The binder covers a largely hydrophobic stretch of β-strands, bordered by loops and acidic side chains, on a metallo-β-lactamase domain-containing protein from Pseudomonadota. All structures and binding outcomes here are computed, and none has been measured.

Target sequence: MLLEEEGFRVRATPLDHRTPCLGFAIEEGMHINVWKNRLLAMGLQTGPWLKEMKRAVLAGRPDDEPVLAWWKEHGVIHEREVMLGELKAQALQLVQGQKICYVTDVAFHEDNLRRVVELVRGADLLFIESVFLDADVGHAQEKKHLTARQAGTMARAAGARVVIPFHFSPRYAGREAELRAELEAAFGGPVAS

Starting minibinder, 63 residues: MDDDDDEALRQMLEGLETILEWLERKGDNNRRLVERLVRIVNRLFERASGTPFDWRKIIDALR

In silico complex, binder last:
């Protein structure tokens, strides 16, 4: 793990290539959107209390826990007690964080497959190299890169939701659609550009 | 900072740039994520070099 902060982390794995390379994952934790119009409809206003309230939700505090909502308006401090569960039901949207992964400069073999799958597991977006067509798999192996079929195989094994291919060899100039189609066939899910 | 750490940072920055460019192309809905990614780059760069990298100038220049 390279970096960890509240609601956010970066993980990495070494990948075997001509030189050691790094695959990485960016993982956003759950976050909370406040529907301001719905908060107002509850007789509450935004204020400093939202930060601590969001922390209580993220910590899994009980729905019957009281929350002291407070704000200052025209020099007057207003306070209202409300249950955490009421806020969650009426004014909050709990949003799962996104996971974005980036994988390039990787040879296709069992150790790298295992490392990529573990790193990428369940990613919302996977950026992965698709350097060669599988018809040129011998060249891909020599250059320690993936074919589009191999990239799709890794993405499928990892359970990625959407794959974004890149790093196409210049030998396929004008034929990028073939690389995307091969990837899509192996992946079995959405391929974006 | 040794050569392996410098290479790892370079690879991360290249990858983050790729992701940022894609997110920017897909529209403003990704502004929150872009801002978070820029913060990651700055912290990684600060860790490796002791001098923060100001991705805000790069993001503004891409507009």
């Amino acid at each position: 793990m390279l970096l960890e902060e509240e609601g956010f982390r970066v993980r990495a794995t070494p990948l075997d290539h001509r030189t050691p390379c790094l695959g990485f994952a960016i993982e956003e934790g759950m976050h909370i959107n406040v529907w301001k119009n719905r908060l107002l409809a509850m007789g509450l206003q935004t204020g400093p209390w939202l930060k601590e309230m969001k922390r209580a939700v993220l910590a899994g505090r009980p729905d019957d826990e009281p929350v002291l909502a407070w704000w200052k308006e025209h020099g007057v401090i207003h306070e209202r007690e409300v249950m955490l569960g009421e806020l969650k039901a009426q004014a909050l949207q709990l949003v799962q964080g996104q996971k974005i992964c980036y994988v390039t400069d990787v040879a296709f073999h069992e150790d790298n497959l295992r490392r990529v799958v573990e790193l990428v597991r369940g990613a919302d977006l996977l950026f992965i190299e698709s350097v060669f067509l599988d018809a040129d798999v011998g060249h891909a192996q020599e250059k320690k890169h993936l074919t589009a079929r191999q990239a799709g195989t890794m993405a499928r094994a990892a359970g990625a939701r959407v794959v974004i291919p890149f790093h196409f060899s210049p030998r396929y100039a004008g034929r990028e659609a073939e690389l995307r189609a091969e990837l899509e066939a192996a992946f079995g899910g959405p391929v974006a550009s | 900072m040794d050569d392996d750490d410098d290479e790892a940072l370079r690879q991360m920055l290249e990858g983050l740039e790729t992701i940022l460019e894609w997110l920017e192309r897909k529209g403003d809905n990704n502004r929150r994520l872009v801002e978070r990614l820029v913060r990651i780059v700055n912290r990684l760069f600060e860790r490796a070099s002791g001098t923060p990298f100001d991705w805000r100038k790069i993001i503004d220049a891409l507009r």

Binder helix 1 lies across target F24, I100, Y102 and F127, while helix 2 covers target F8, V10 and I26. Each round edits the parent sequence, meaning the best binder so far.

## Round 1

The edits are I19->A and I40->L. Binder I19 rests against target F24, I100 and F127, and binder I40 against target F8 and V10. In this binder, the pair is predicted to reduce binding sharply. No reliable complex emerges, possibly because alanine leaves a hydrophobic gap beneath helix 1, although the leucine may contribute.

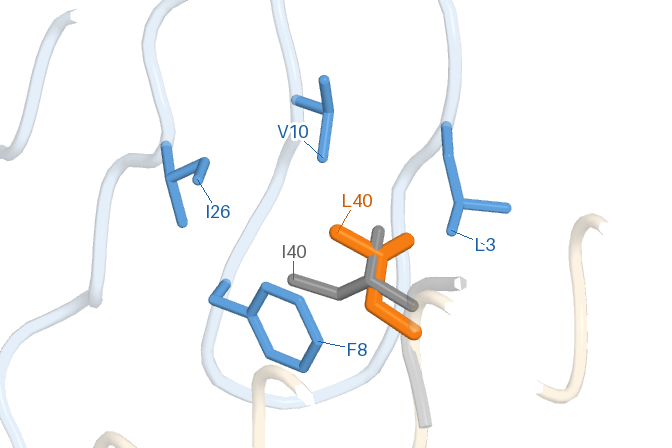
I40->L beside target L3, F8, V10 and I26, with the old side chain gray, the new one orange and target residues blue. The close-ups each come from a single predicted structure, whose polar contacts are dashed; the description keeps to bonds found in a majority of the models.

## Round 2

This round combines E14->D, L16->K and R36->Y. Binder E14 grazes target Y102, L16 contacts target F24 and I26, and R36 engages the target's G7 backbone, F8 ring and E28 carboxylate. The computed result is much weaker binding. The variant cannot be placed confidently. Burying a lysine and losing the arginine's salt bridge are both plausible causes.

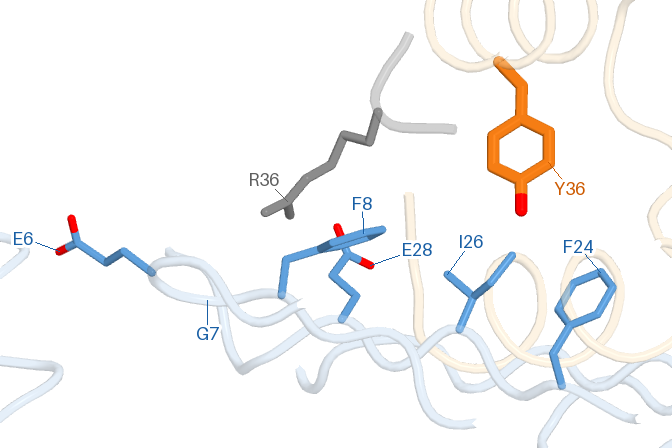
R36->Y, overlaid on the parent's pose, near target G7, F8 and E28.

## Round 3

E14->D and I40->V shorten side chains that respectively brush target Y102 and contact target F8 and V10. Per the model, binding moves neither up nor down relative to the parent sequence. Valine keeps both partners, while aspartate has no persistent contact, suggesting that the glutamate's light touch matters little.

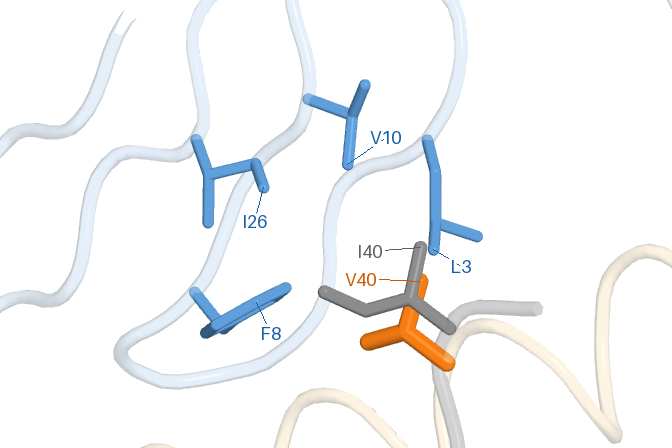
I40->V with target L3, F8, V10 and I26.

## Round 4

The edits are A8->F and W22->E. Binder A8 just reaches target L22, whereas W22 lies against target L125, F127 and I164 and hydrogen-bonds to the backbone of target S193. The variant underperforms the parent sequence in predicted binding.

The new phenylalanine contacts target P20 and L22, but the glutamate retains only target F127 and I164. Binder T18 also loses target F127, and binder R25 its bond to target S193. Exchanging a broad indole for a charge on this nonpolar patch probably outweighs any added packing.

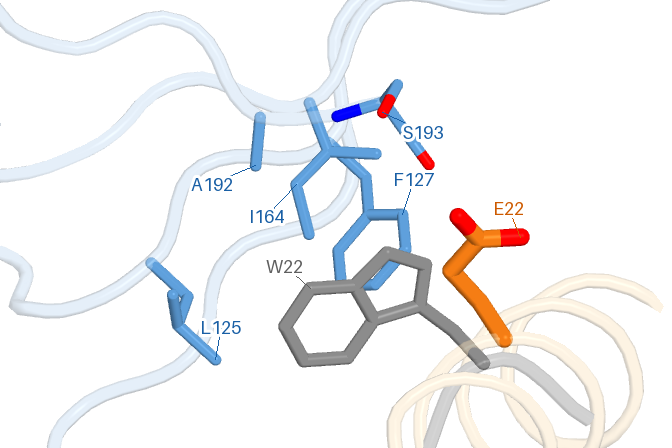
W22->E with target L125, F127, I164 and S193.

## Round 5

M12->I alters a residue lying against target L2 and F24, and R47->E one that hydrogen-bonds to the backbone of target L2. In this binder, the edits are not expected to alter binding appreciably. Isoleucine contacts target L22 instead, glutamate finds no steady partner, and binder I40 loses target V10. The original contacts therefore appear replaceable.

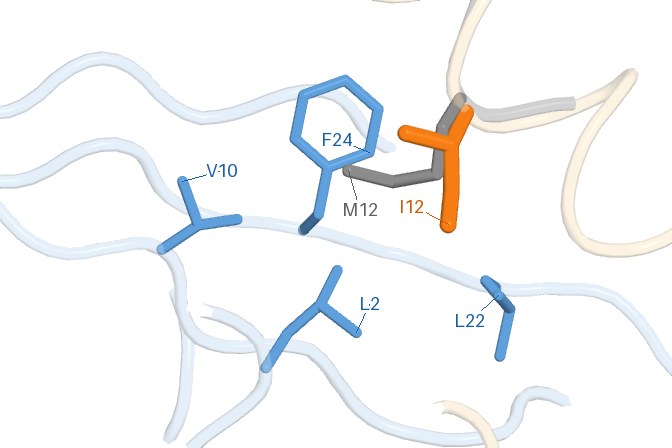
M12->I with target L2, V10, L22 and F24.

## Round 6

R25->I, R32->A and R47->E are made together. Binder R25 and R47 hydrogen-bond to the target backbone at S193 and L2 respectively, while R32 forms a salt bridge with target E28 and touches target H31. The calculation gives far weaker binding, without a dependable bound arrangement. Since R47->E is tolerated in round 5, suspicion falls on the other edits or on the cumulative loss of positive charge.

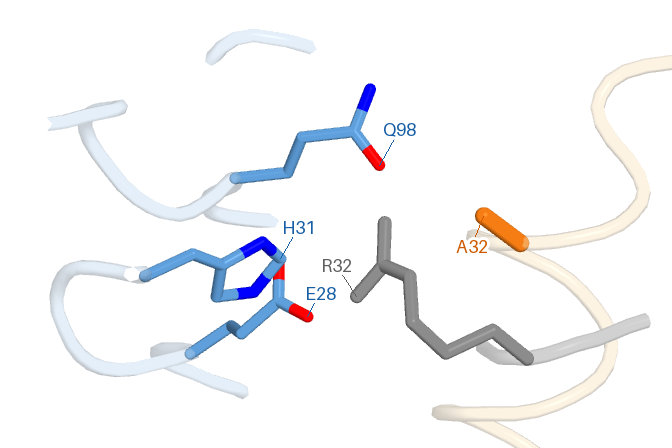
R32->A with target E28, H31 and Q98.

## Round 7

The single edit T18->H changes a helix 1 residue that sits against target Y102 and F127. Modelled binding moves upward, and the variant becomes the parent sequence. Histidine keeps both contacts, hydrogen-bonds to target Y102 and reaches target F166. A ring with polar nitrogens likely suits this aromatic cluster because it can both pack and pair with the tyrosine hydroxyl.

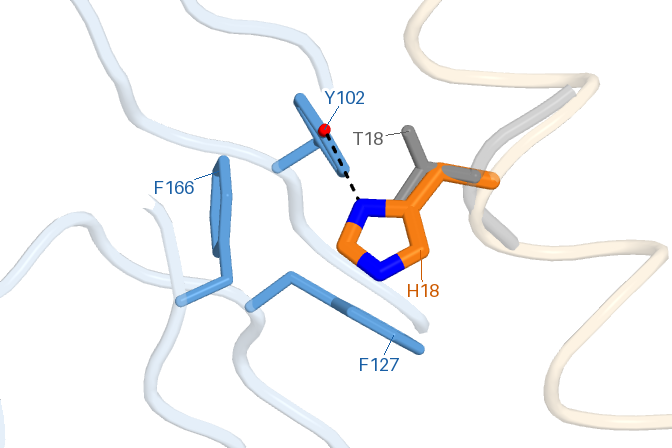
T18->H with target Y102, F127 and F166.

## Round 8

D5->E changes a residue with no lasting target contact, and H18->E replaces the histidine among target Y102, F127 and F166. The variant's predicted binding falls short of the parent's. Binder position 5 stays unengaged. Binder E18 still hydrogen-bonds to the tyrosine but loses both phenylalanines, and binder A8 loses target L22. The hydrogen bond alone thus seems insufficient to explain the advantage of histidine.

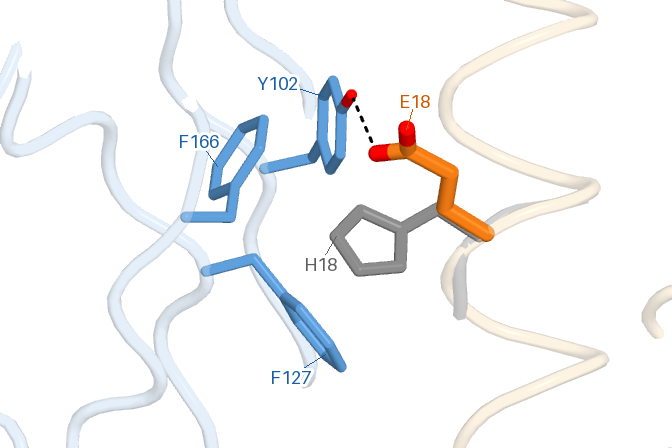
H18->E with target Y102, F127 and F166.

## Round 9

The edits are L16->V, I19->A and L33->F. In the parent, L16 contacts target F24 and I26, I19 contacts target F24, I100, Y102 and F127, and L33 contacts target Q98 and I100. In this binder, the combination reduces predicted binding.

Valine keeps only target F24 and alanine only target F127, while phenylalanine spreads over target F8, I26, E28 and I100. Added bulk on helix 2 apparently fails to make up for thinner packing under helix 1, though the individual effects are unresolved.

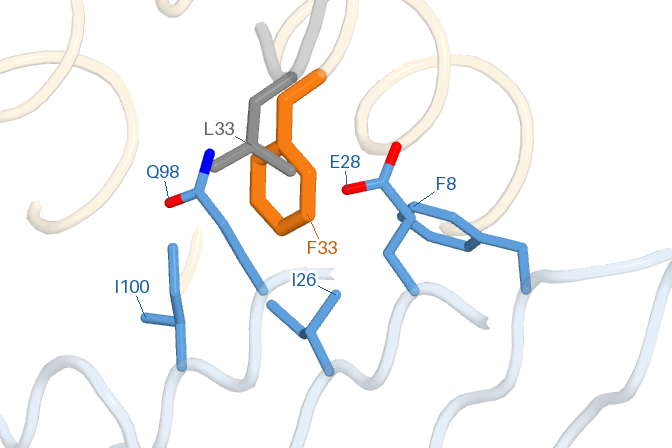
L33->F with target F8, I26, E28, Q98 and I100.

## Round 10

H18->T restores threonine beside target Y102, F127 and F166, and I40->F enlarges the residue touching target F8 and V10. Computed binding is essentially unaltered, so the parent sequence stays. Threonine gives up target F166 and the bond to target Y102, while phenylalanine contacts target L2, L3 and V10. Given round 7, a gain at binder position 40 may be offsetting the loss of histidine.

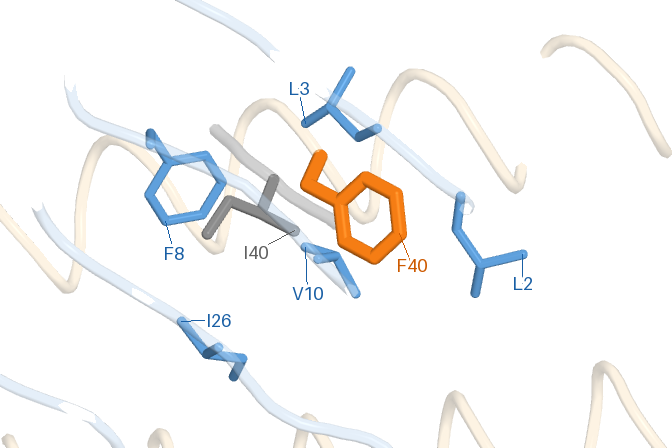
I40->F with target L2, L3, F8 and V10.

## Round 11

L16->Y and I19->Y replace aliphatic residues that together cover target F24, I26, I100, Y102 and F127, and R43->S replaces a salt-bridge partner of target E5. Per the model, binding moves steeply downward. With no trustworthy complex, the cause is uncertain: the tyrosines may crowd the interface and bury their hydroxyls, and the missing charge pair may add to the cost.

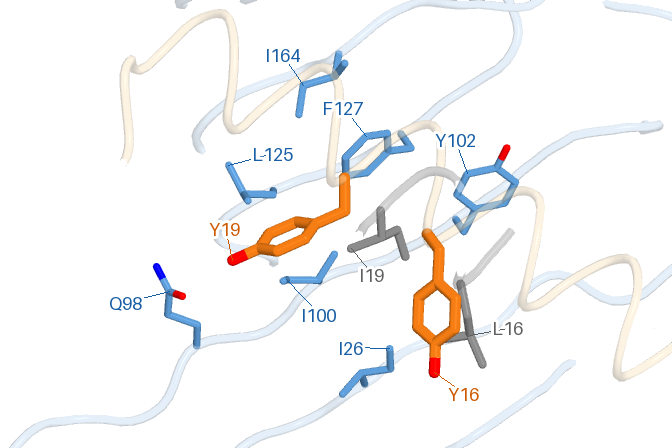
I19->Y and L16->Y, overlaid on the parent's pose, near target I26, I100, Y102 and F127.

## Round 12

Helix 2 receives L37->I, I40->F and F45->K. Binder L37 touches target I26, I40 touches target F8 and V10, and F45 has no regular target partner. The variant outperforms the parent sequence in predicted binding, and all three edits are carried forward.

Isoleucine contacts target F8 and I26, phenylalanine contacts target L3 and V10, and lysine stays off the target. Binder L23 and N30 gain target I100 and Q98 respectively, although binder R32 and R36 lose some polar contacts. The hydrophobic edits may be complementary, with isoleucine covering target F8 as position 40 leaves it, but no edit is tested alone.

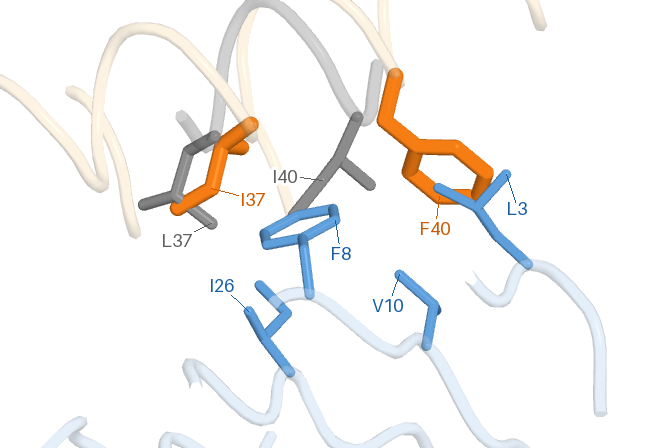
I40->F and L37->I with target L3, F8, V10 and I26.

## Round 13

The edits are G15->K and D28->F. Binder G15, in helix 1, scarcely meets target F24 and Y102, and binder D28, in the following loop, makes no stable contact. In this binder, the pair boosts predicted binding, and both edits enter the parent sequence.

Lysine lies along target F24 and Y102 and hydrogen-bonds to the backbone of target L22, while phenylalanine rests on target Q98. Binder N30 and R32 gain polar contacts with target E28, although binder M12, L16 and H18 each shed some packing. Lysine plausibly fits by offering a nonpolar stem to the rings and an amine to the backbone, but either edit could supply the gain.

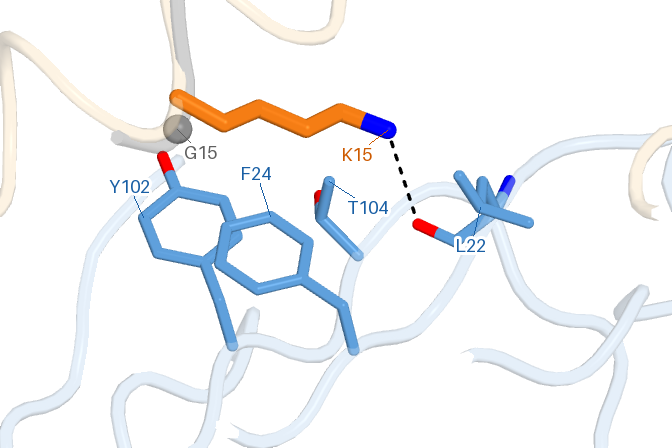
G15->K with target L22, F24, Y102 and T104.

## Round 14

R56->E reverses the charge of a helix 3 residue with no sustained target contact. Binding is computed to be about the same, and the edit is not kept. The glutamate is equally unengaged, which probably explains the indifference.

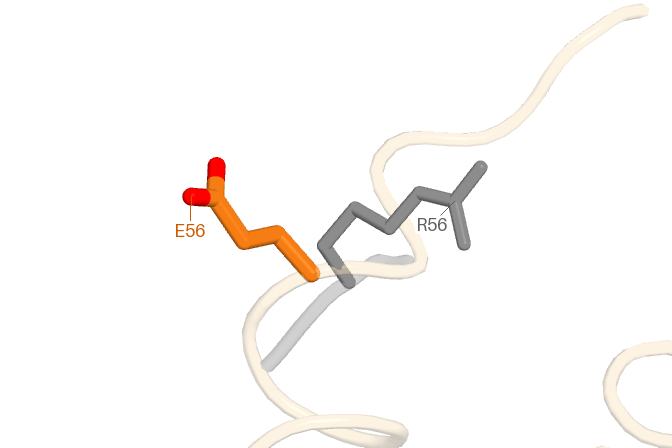
R56->E, with no target residue near enough to draw.

## Round 15

This round combines M12->V, K15->G and E24->A. Binder M12 touches target F24, K15 engages target L22, F24 and Y102, and binder E24 has no consistent partner. Modelled binding moves neither up nor down, and the parent sequence is retained.

Glycine only skims the aromatic rings, but valine contacts target L2, L22 and F24, and binder A8, Q11 and L16 gain packing. These gains may compensate for the lysine, or the lysine may contribute less than its contacts suggest.

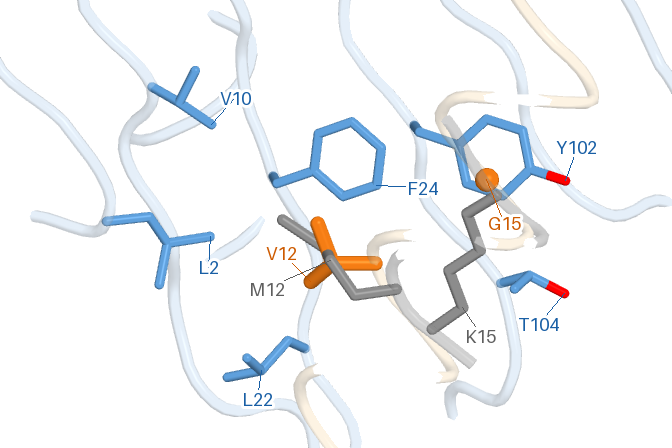
M12->V and K15->G with target L2, L22, F24 and Y102.

## Resulting design and interface preferences

The best design is the round 13 variant, which carries G15->K, T18->H, D28->F, L37->I, I40->F and F45->K. It is predicted to bind far better than the starting design, with a confidently modelled interface.

Final sequence: MDDDDDEALRQMLEKLEHILEWLERKGFNNRRLVERIVRFVNRLKERASGTPFDWRKIIDALR

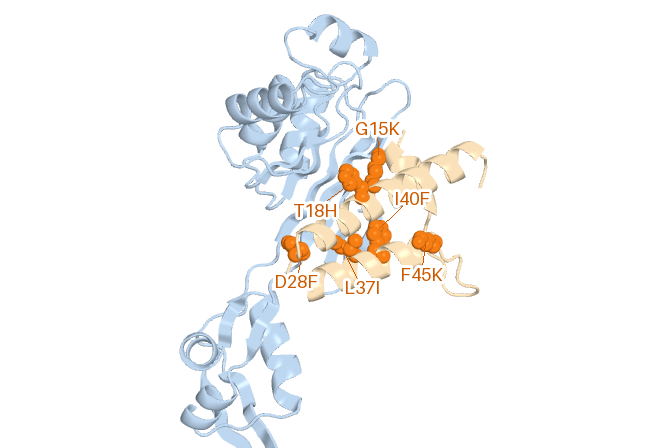
The final complex, with the target pale blue, the binder pale orange and side chains that differ from the start as orange spheres.

The predictions favor a hydrophobic helix 1 face, with medium aliphatic residues at binder positions 16 and 19 over target F24 and I100, and tryptophan at 22 against target L125, F127 and I164. Histidine at 18, beside target Y102 and F166, is the only gain traced to a single edit. Isoleucine at 37 with phenylalanine at 40, covering target L3, F8, V10 and I26, is favored as part of a combination, as is lysine at 15 with phenylalanine at 28. Around this core, binder R32, R36 and R43 pair with target E28 or E5, and binder R25 bonds to the backbone of target S193.

Binder positions 12, 14, 47 and 56 appear tolerant of the substitutions tried. Judging from combined edits, the predictions disfavor alanine or tyrosine at 19, lysine, valine or tyrosine at 16, glutamate at 18 or 22, and removing several rim arginines at once.